Target, ribonuclease H (its residues carry no prefix): MKKIYDIFVDGSSLGNPGAAGGGFIIKNTQGEVLIEKSIPFGIKTNNEAEYMALIEALQYAQNNGIRRIRIFTDSELMYRQLGGKYKVKAPNLKLLYNYTLTLLKRFEKWDIIHIHRNLNKDADRLAKQAAMEVKK

Starting antibody Fv (heavy chain H:, light chain L:, each numbered sequentially): VH: EVQLVQSGAEVKKPGESLKISCKGSGYNFTGYFIGWVRQMPGKGLEWMGIIFTQYSIIRYSPSFQGQVTISADKSISTAYLQWSSLKASDTAMYYCARDDEETMELAFWGQGTLVTVSS VL: DIQMTQSPSSLSASVGDRVTITCRASQSVINKLNWYQQKPGKAPKLLIYAADKLQSGVPSRFSGSGSGTDFTLTISSLQPEDFATYYCQQRIIIPWTFGQGTKVEVK

Structure prediction before any mutation:
Amino acid sequence: MKKIYDIFVDGSSLGNPGAAGGGFIIKNTQGEVLIEKSIPFGIKTNNEAEYMALIEALQYAQNNGIRRIRIFTDSELMYRQLGGKYKVKAPNLKLLYNYTLTLLKRFEKWDIIHIHRNLNKDADRLAKQAAMEVKK
Amino acid sequence: EVQLVQSGAEVKKPGESLKISCKGSGYNFTGYFIGWVRQMPGKGLEWMGIIFTQYSIIRYSPSFQGQVTISADKSISTAYLQWSSLKASDTAMYYCARDDEETMELAFWGQGTLVTVSS
Amino acid sequence: DIQMTQSPSSLSASVGDRVTITCRASQSVINKLNWYQQKPGKAPKLLIYAADKLQSGVPSRFSGSGSGTDFTLTISSLQPEDFATYYCQQRIIIPWTFGQGTKVEVK
Repeated sequence: MKKIYDIFVDGSSLGNPGAAGGGFIIKNTQGEVLIEKSIPFGIKTNNEAEYMALIEALQYAQNNGIRRIRIFTDSELMYRQLGGKYKVKAPNLKLLYNYTLTLLKRFEKWDIIHIHRNLNKDADRLAKQAAMEVKK
Repeated sequence: EVQLVQSGAEVKKPGESLKISCKGSGYNFTGYFIGWVRQMPGKGLEWMGIIFTQYSIIRYSPSFQGQVTISADKSISTAYLQWSSLKASDTAMYYCARDDEETMELAFWGQGTLVTVSS
Repeated sequence: DIQMTQSPSSLSASVGDRVTITCRASQSVINKLNWYQQKPGKAPKLLIYAADKLQSGVPSRFSGSGSGTDFTLTISSLQPEDFATYYCQQRIIIPWTFGQGTKVEVK
């Protein structure tokens, strides 16, 4: 029986575009942290950083045999785009969106849940740390 | 065996408060989410909201945001639905339901709590 | 919010009939579409998830199909215990809205 894992994900950019990074945390359903990652992205927009952070988390999960996931994001735009409500118009964002969908198809089950920013503090911290490292 | 046992039927007057319960047994309560569904007399199902019990992350349908409070007490494996001031239009059957780990969908349902609000 | 519209609102059928119920979403829900059965005085029962996957313990006469915006629940040979109300539900974005229901009645 395969376990469900919870993924908290956030992207941050110091400017839009600006120095950008992503953070993700994977937990089991008891809240125990499996992994935390902080990943610099170079110069990106806020929305690009959000997608890139999710892509990093999905790749990590797949590479570690995780097949059933719940994704928590404070990005309303990404949430609505992946849920089919908002069109993705920007060409570079469209590439990230399409790749994210391709990665999601490889999971047995996936959910995405939009949460308030104050419920995503740890992922936000990791994303900001990575963005600050891009500055220097 | 997974069971969700809801508190008994309630008869209330407008303006009164109410807190109904949904007690889970036969599983690890914090590993799953609990959803709440309303069914008005003779009407269909309405999704009210959800709590991810491990994190106390709560999401409401816009129709119910500010109208009810969803909460849980992990120490007694119980989720709650609460009104601070009931209206006659709150008369309905209220179901709690838990996700199934295999499908991640609401597959385990409580028996329902009938709430009647009349003067 | 995603609106879910079922057709028909009700139907009359006999034991042995093939019954088809449709559900249309106001926007794409990909395949994140569930079907529930509800009998009077009972909690809903999950029949189909992910548009076409049968929940454990559900008889094989039930099947689901569709993707995007248009979905179908089929009962290949109606049994006496299948007279009930059926609801679709989308599961892609909150609120996870239900359709208005389809009542299947004895002819």

All structures and binding effects described here are computed predictions, not measurements.

## Round 1

H:R59→Y + L:Q27→R, compared with the starting baseline, is predicted to bind much more loosely. In CDR-H2, the tyrosine keeps the arginine's hydrogen bond to the H114 backbone, adds one to the I115 backbone and packs on I113. In CDR-L1, the new arginine puts a positive charge beside K85, which may repel it. L:W96 also loses I113 and L:I93 loses G83.

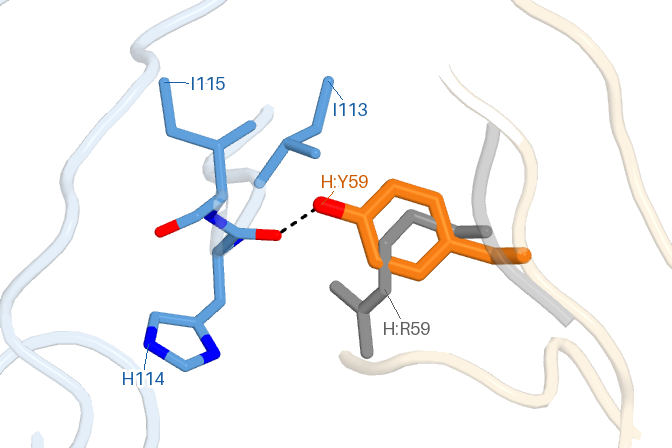
H:R59→Y near I113, H114 and I115, with the old side chain gray, the new one orange and target residues blue. Throughout, dashed lines are the polar contacts of just the one model drawn; the discussion ignores those that don't recur across predictions.

## Round 2

According to the model, H:R59→Y + L:I93→V likely diminishes binding sharply. The tyrosine lies along I113, H114 and I115, and L:W96 again loses I113. In CDR-L3, the shorter valine holds Y79 and G83 but not K85. Both rounds share the tyrosine, so it may be disturbing the fit around I113, though neither isolates it.

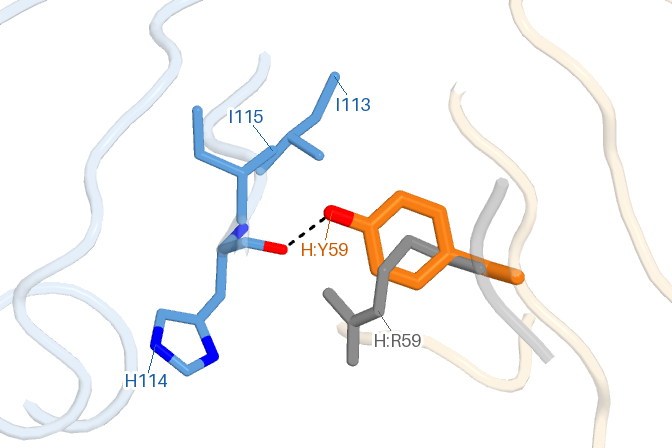
H:R59→Y with I113, H114 and I115.

## Round 3

Per the model, H:Y55→M + L:I94→P probably impairs recognition of the target severely. H:Y55, in CDR-H2, hydrogen-bonds to D6 and packs against F8, K27 and F72. Methionine has neither ring nor hydroxyl and reaches only F8 and L119. Proline, which lacks an amide hydrogen, still touches Y79 but loses the backbone hydrogen bond to it. Either loss could matter.

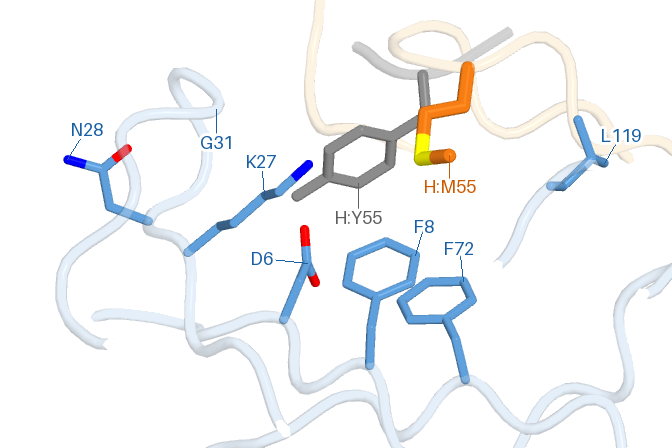
H:Y55→M among target residues including D6, F8, K27, F72 and L119.

## Round 4

H:T30→Q + L:Q27→N + L:R91→Y + L:I92→L comes out as a predicted loss for binding. The clearest change is in CDR-L3, where L:R91 forms a salt bridge with D111 and the neutral tyrosine only grazes it. L:N27 gives up the packing on K85, while L:L92 adds W110 to its G83 contact. H:30 stays marginal with either side chain.

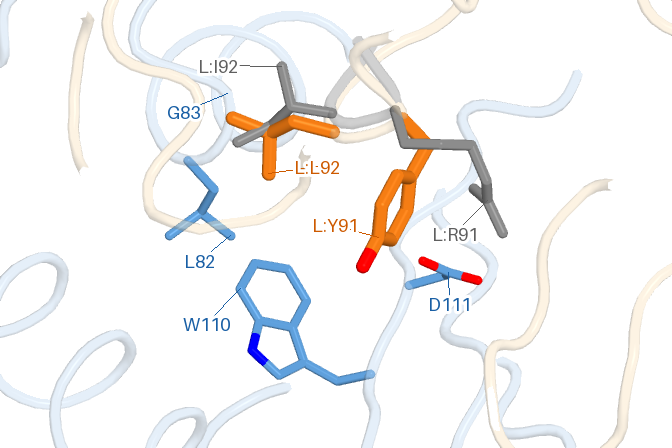
L:I92→L and L:R91→Y with L82, G83, W110 and D111.

## Round 5

Versus the baseline, H:N28→T + H:T53→I + H:E105→G + L:R91→H is expected to bind worse. Glycine removes the salt bridge from CDR-H3 to K109, and histidine reduces the salt bridge with D111 to a hydrogen bond. H:28 and H:53 have little or no target contact before or after, so the lost charge pairs are the likelier cause.

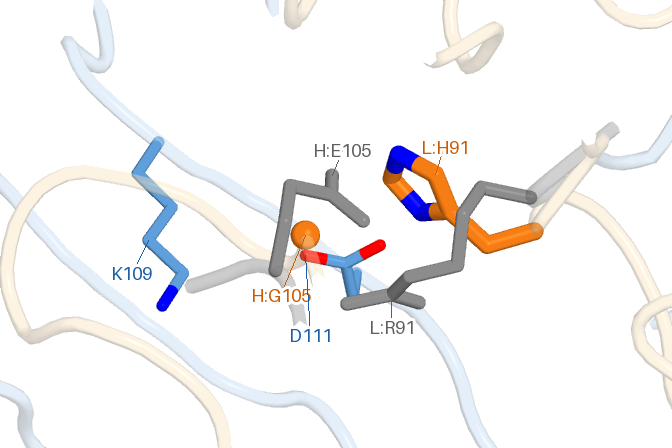
L:R91→H and H:E105→G with K109 and D111.

## Round 6

H:M104→E + L:S28→E is computed to weaken binding. The CDR-H3 methionine packs across I4, R70, K109 and D111. Glutamate retains only I4 and K109 and brings a negative charge close to D111, plausibly a poor exchange for a flexible, nonpolar chain. L:28 merely brushes G83 either way.

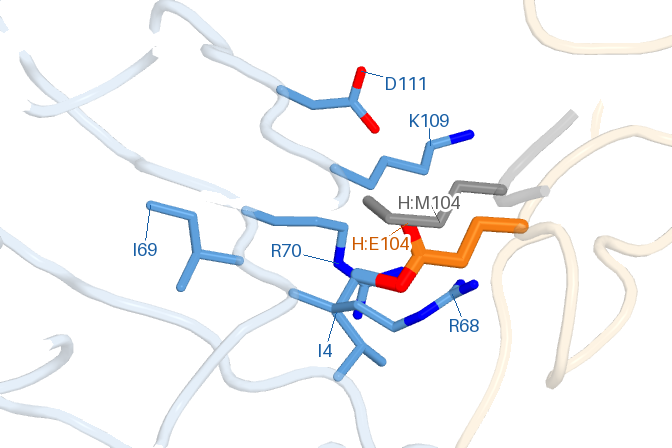
H:M104→E among target residues including I4, R70, K109 and D111.

## Round 7

H:F33→Y + L:I93→L, compared with the baseline, produces tighter predicted binding and becomes the new baseline. H:33, in CDR-H1, remains only just in touch with R70. The leucine keeps Y79 and G83 but drops K85, and L:Q27 gains a hydrogen bond to the G83 backbone. Moving the side chain's branch point may help the light-chain loops settle, but the contacts do not clearly explain the gain.

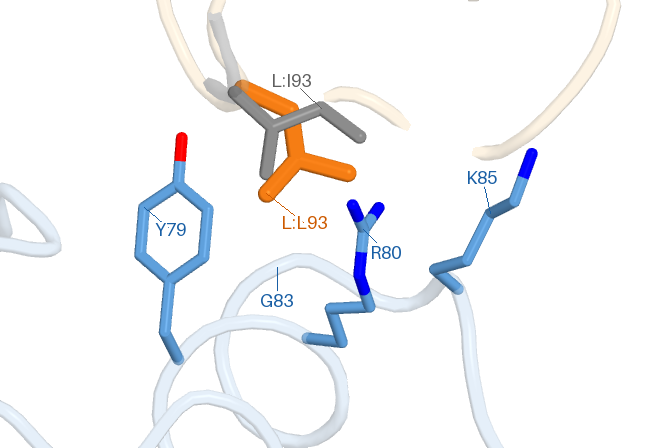
L:I93→L with Y79, R80, G83 and K85.

## Round 8

From what the model says, H:I57→A + H:T103→Q + L:R91→L + L:L93→W likely diminishes binding greatly. No reliable bound arrangement emerges, so the new contacts are unknown. Alanine removes most of a CDR-H2 side chain that rests on F8, F72 and I115, leucine cannot pair with D111, and tryptophan may crowd Y79 and G83. The fate of the backbone hydrogen bond from H:103 to K109 is unclear.

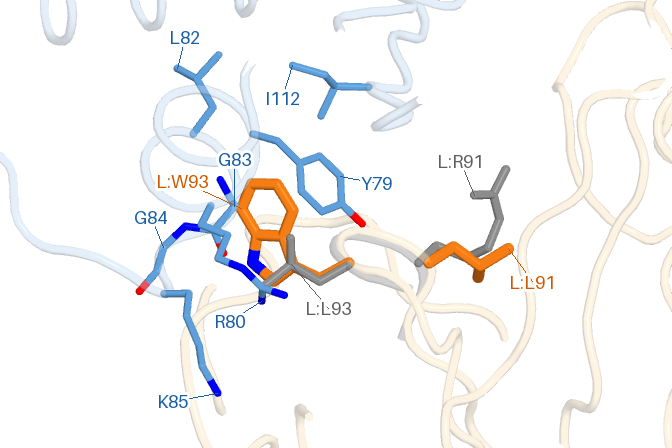
L:L93→W and L:R91→L laid onto the earlier design's pose, near target residues including Y79, G83 and K85.

## Round 9

Per the model, H:Q54→V + H:T103→S probably enhances recognition of the target, and both mutations join the baseline. In CDR-H2, valine keeps the packing on Q30 and lets go of G31, while H:N28 and H:T30 gain hydrogen bonds to Q30. The smaller side chain may let CDR-H1 approach this target loop. Serine preserves the backbone hydrogen bond to K109, although neighboring H:M104 loses D111.

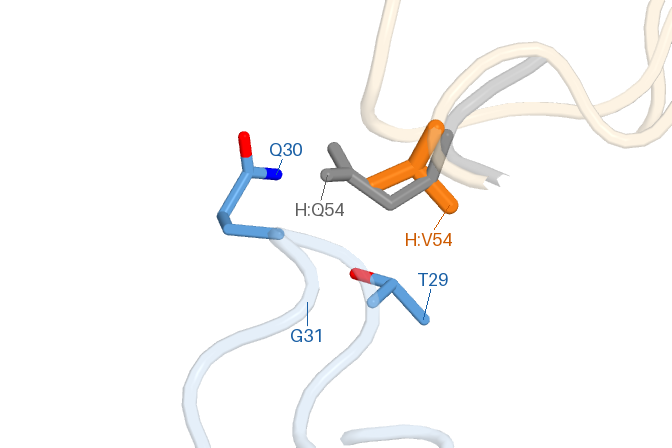
H:Q54→V with T29, Q30 and G31.

## Round 10

H:Y33→I + H:D99→K makes little predicted difference to binding, and the baseline stays. Reversing the charge in CDR-H3 trades a salt bridge with R70 for one with D111. Isoleucine packs on R70, which the tyrosine only skims, but H:F52 loses R70 and both CDR-H1 hydrogen bonds to Q30 disappear. Gains and losses may cancel.

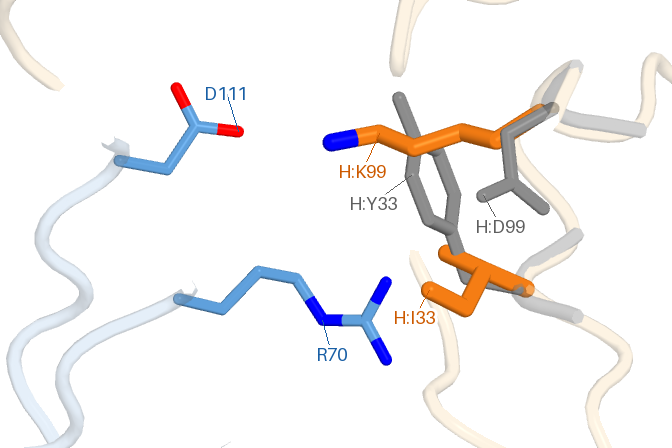
H:D99→K and H:Y33→I with R70 and D111.

## Round 11

Against the baseline, H:F52→L + H:R59→M + L:I30→L + L:L93→G is predicted to bind worse. In CDR-H2, leucine covers R70 and F72 but misses the phenylalanine's I113 contact, and methionine loses the hydrogen bond to the H114 backbone. Glycine gives up nearly all the packing on Y79 and G83. L:30 holds W110 either way, so the thinner contacts at the other positions probably account for the decline.

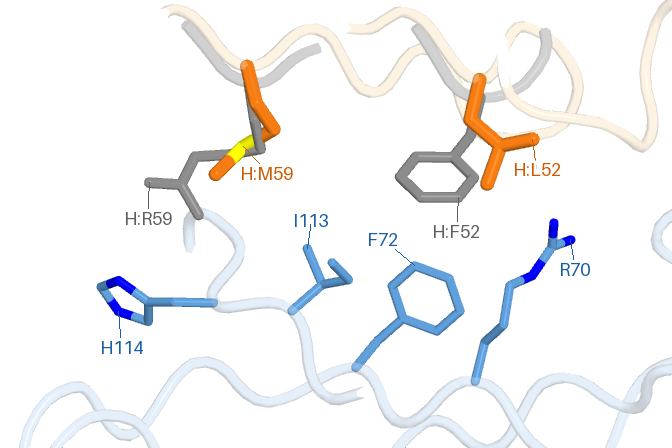
H:F52→L and H:R59→M with R70, F72, I113 and H114.

## Round 12

H:T53→I + L:I30→L + L:N31→D + L:I94→E is computed to strengthen binding, and all four are carried forward. Their own contacts do not explain why. H:53 and L:31 make no lasting contact, L:30 still packs on W110, and L:94 keeps its backbone hydrogen bond to Y79. Elsewhere, H:R59 gains I113 and H:M104 regains D111, while H:T30 loses its bond to Q30.

The added acids might suit this lysine-rich target. H:T53→I and L:I30→L each appeared in an earlier losing round, a reminder that a combination's outcome is no verdict on each member.

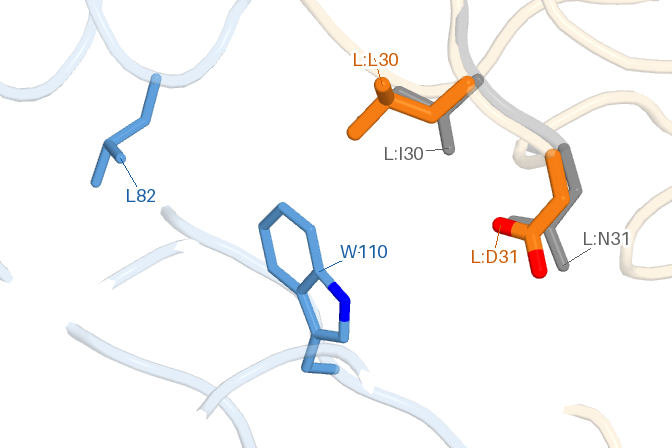
L:I30→L and L:N31→D with L82 and W110.

## Round 13

H:F52→Y + H:S103→N + L:L30→Y + L:L93→N, compared with the baseline, produces looser predicted binding. H:Y52 keeps the same packing partners, and its hydroxyl finds no bond to the target. H:N103 loses the backbone hydrogen bond to K109. L:Y30 leaves W110 for L82, G83 and L101, bonding to the L82 backbone, while L:N93 exchanges its packing for a bond to the G83 backbone. These polar contacts apparently do not repay the losses, which include H:E102's salt bridge with K2.

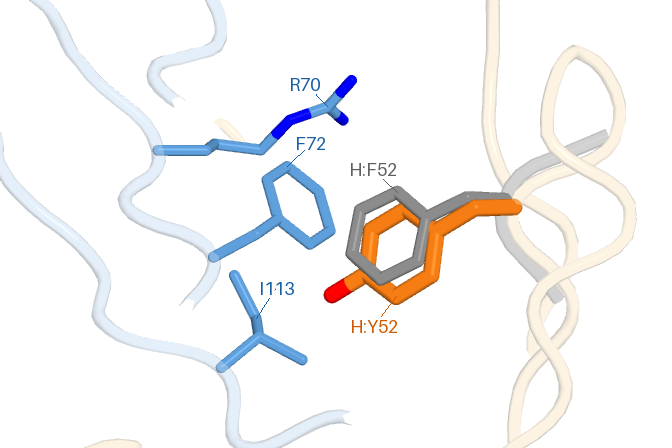
H:F52→Y with R70, F72 and I113.

## Round 14

According to the model, H:M104→P + L:L93→I likely diminishes binding substantially. Proline keeps I4 and K109 but loses R70 and D111. Its constrained backbone may also reshape CDR-H3, since H:E102 loses K2 and H:S103 loses its bond to K109. Isoleucine, the original residue at L:93, retains Y79, G83 and K85 and adds R80. This points toward the proline, though the reversion may contribute.

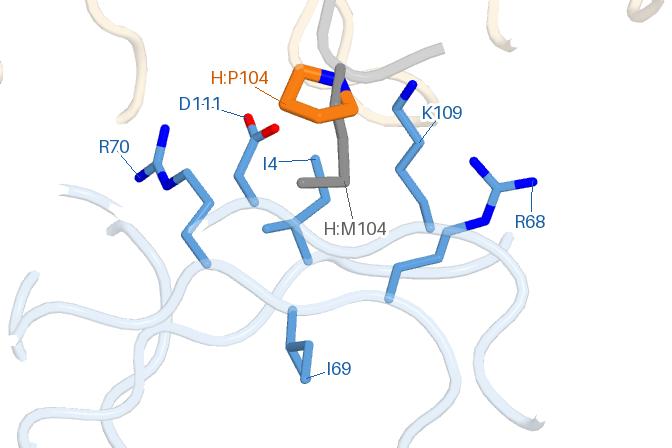
H:M104→P among target residues including I4, R70, K109 and D111.

## Round 15

Per the model, L:Q27→L + L:Y49→H probably leaves recognition of the target intact, and the baseline is unchanged. Leucine trades the hydrogen bond to the G83 backbone for packing on K85. In the framework, histidine loses most of the tyrosine's contact with K109, while H:E101 gains a backbone hydrogen bond to R68. These contacts seem replaceable.

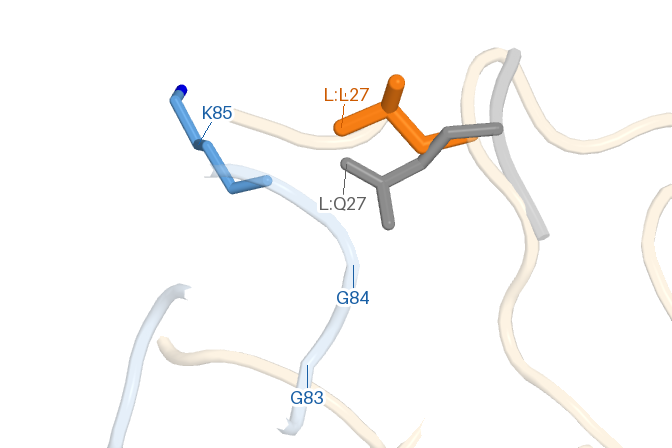
L:Q27→L with G83, G84 and K85.

## What the predictions favor

The best design is the round 12 baseline, with a confidently modelled interface and far better predicted binding than the start. It carries H:F33→Y + H:T53→I + H:Q54→V + H:T103→S + L:I30→L + L:N31→D + L:I93→L + L:I94→E.

Final sequence: VH: EVQLVQSGAEVKKPGESLKISCKGSGYNFTGYYIGWVRQMPGKGLEWMGIIFIVYSIIRYSPSFQGQVTISADKSISTAYLQWSSLKASDTAMYYCARDDEESMELAFWGQGTLVTVSS VL: DIQMTQSPSSLSASVGDRVTITCRASQSVLDKLNWYQQKPGKAPKLLIYAADKLQSGVPSRFSGSGSGTDFTLTISSLQPEDFATYYCQQRILEPWTFGQGTKVEVK

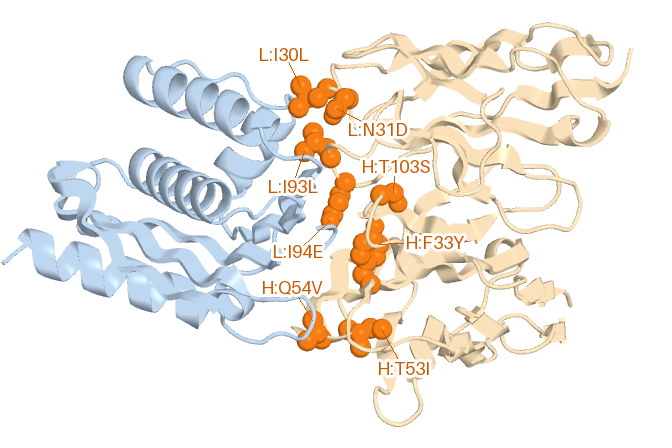
The final complex, with the target pale blue, the binder pale orange and side chains that differ from the start as orange spheres.

Every round combines mutations, so preferences at single positions are inferences. On the target's strands, the predictions favor aromatic and nonpolar cover: H:F52 on R70, F72 and I113, H:Y55 on F8 with a hydrogen bond to D6, H:I57 on F8, F72 and I115, and a long, uncharged H:M104 between I4 and D111. They also favor arginine at H:59 beside H114, and complementary charges, with L:R91 on D111, H:E105 on K109 and H:E102 on K2.

Around this core, they favor compact side chains at H:54 and H:103, an aliphatic one at L:30 against W110, and leucine at L:93 against Y79 and G83. H:33, H:99, L:27 and L:49 look more accommodating in the pairs that score level with the baseline. The changes to avoid are those that accompany predicted losses: removing the L:R91 charge, shrinking the CDR-H2 packing residues, tyrosine at H:59, an acid at H:104, and proline at H:104 or L:94, where backbone hydrogen bonds in the loops help hold the target.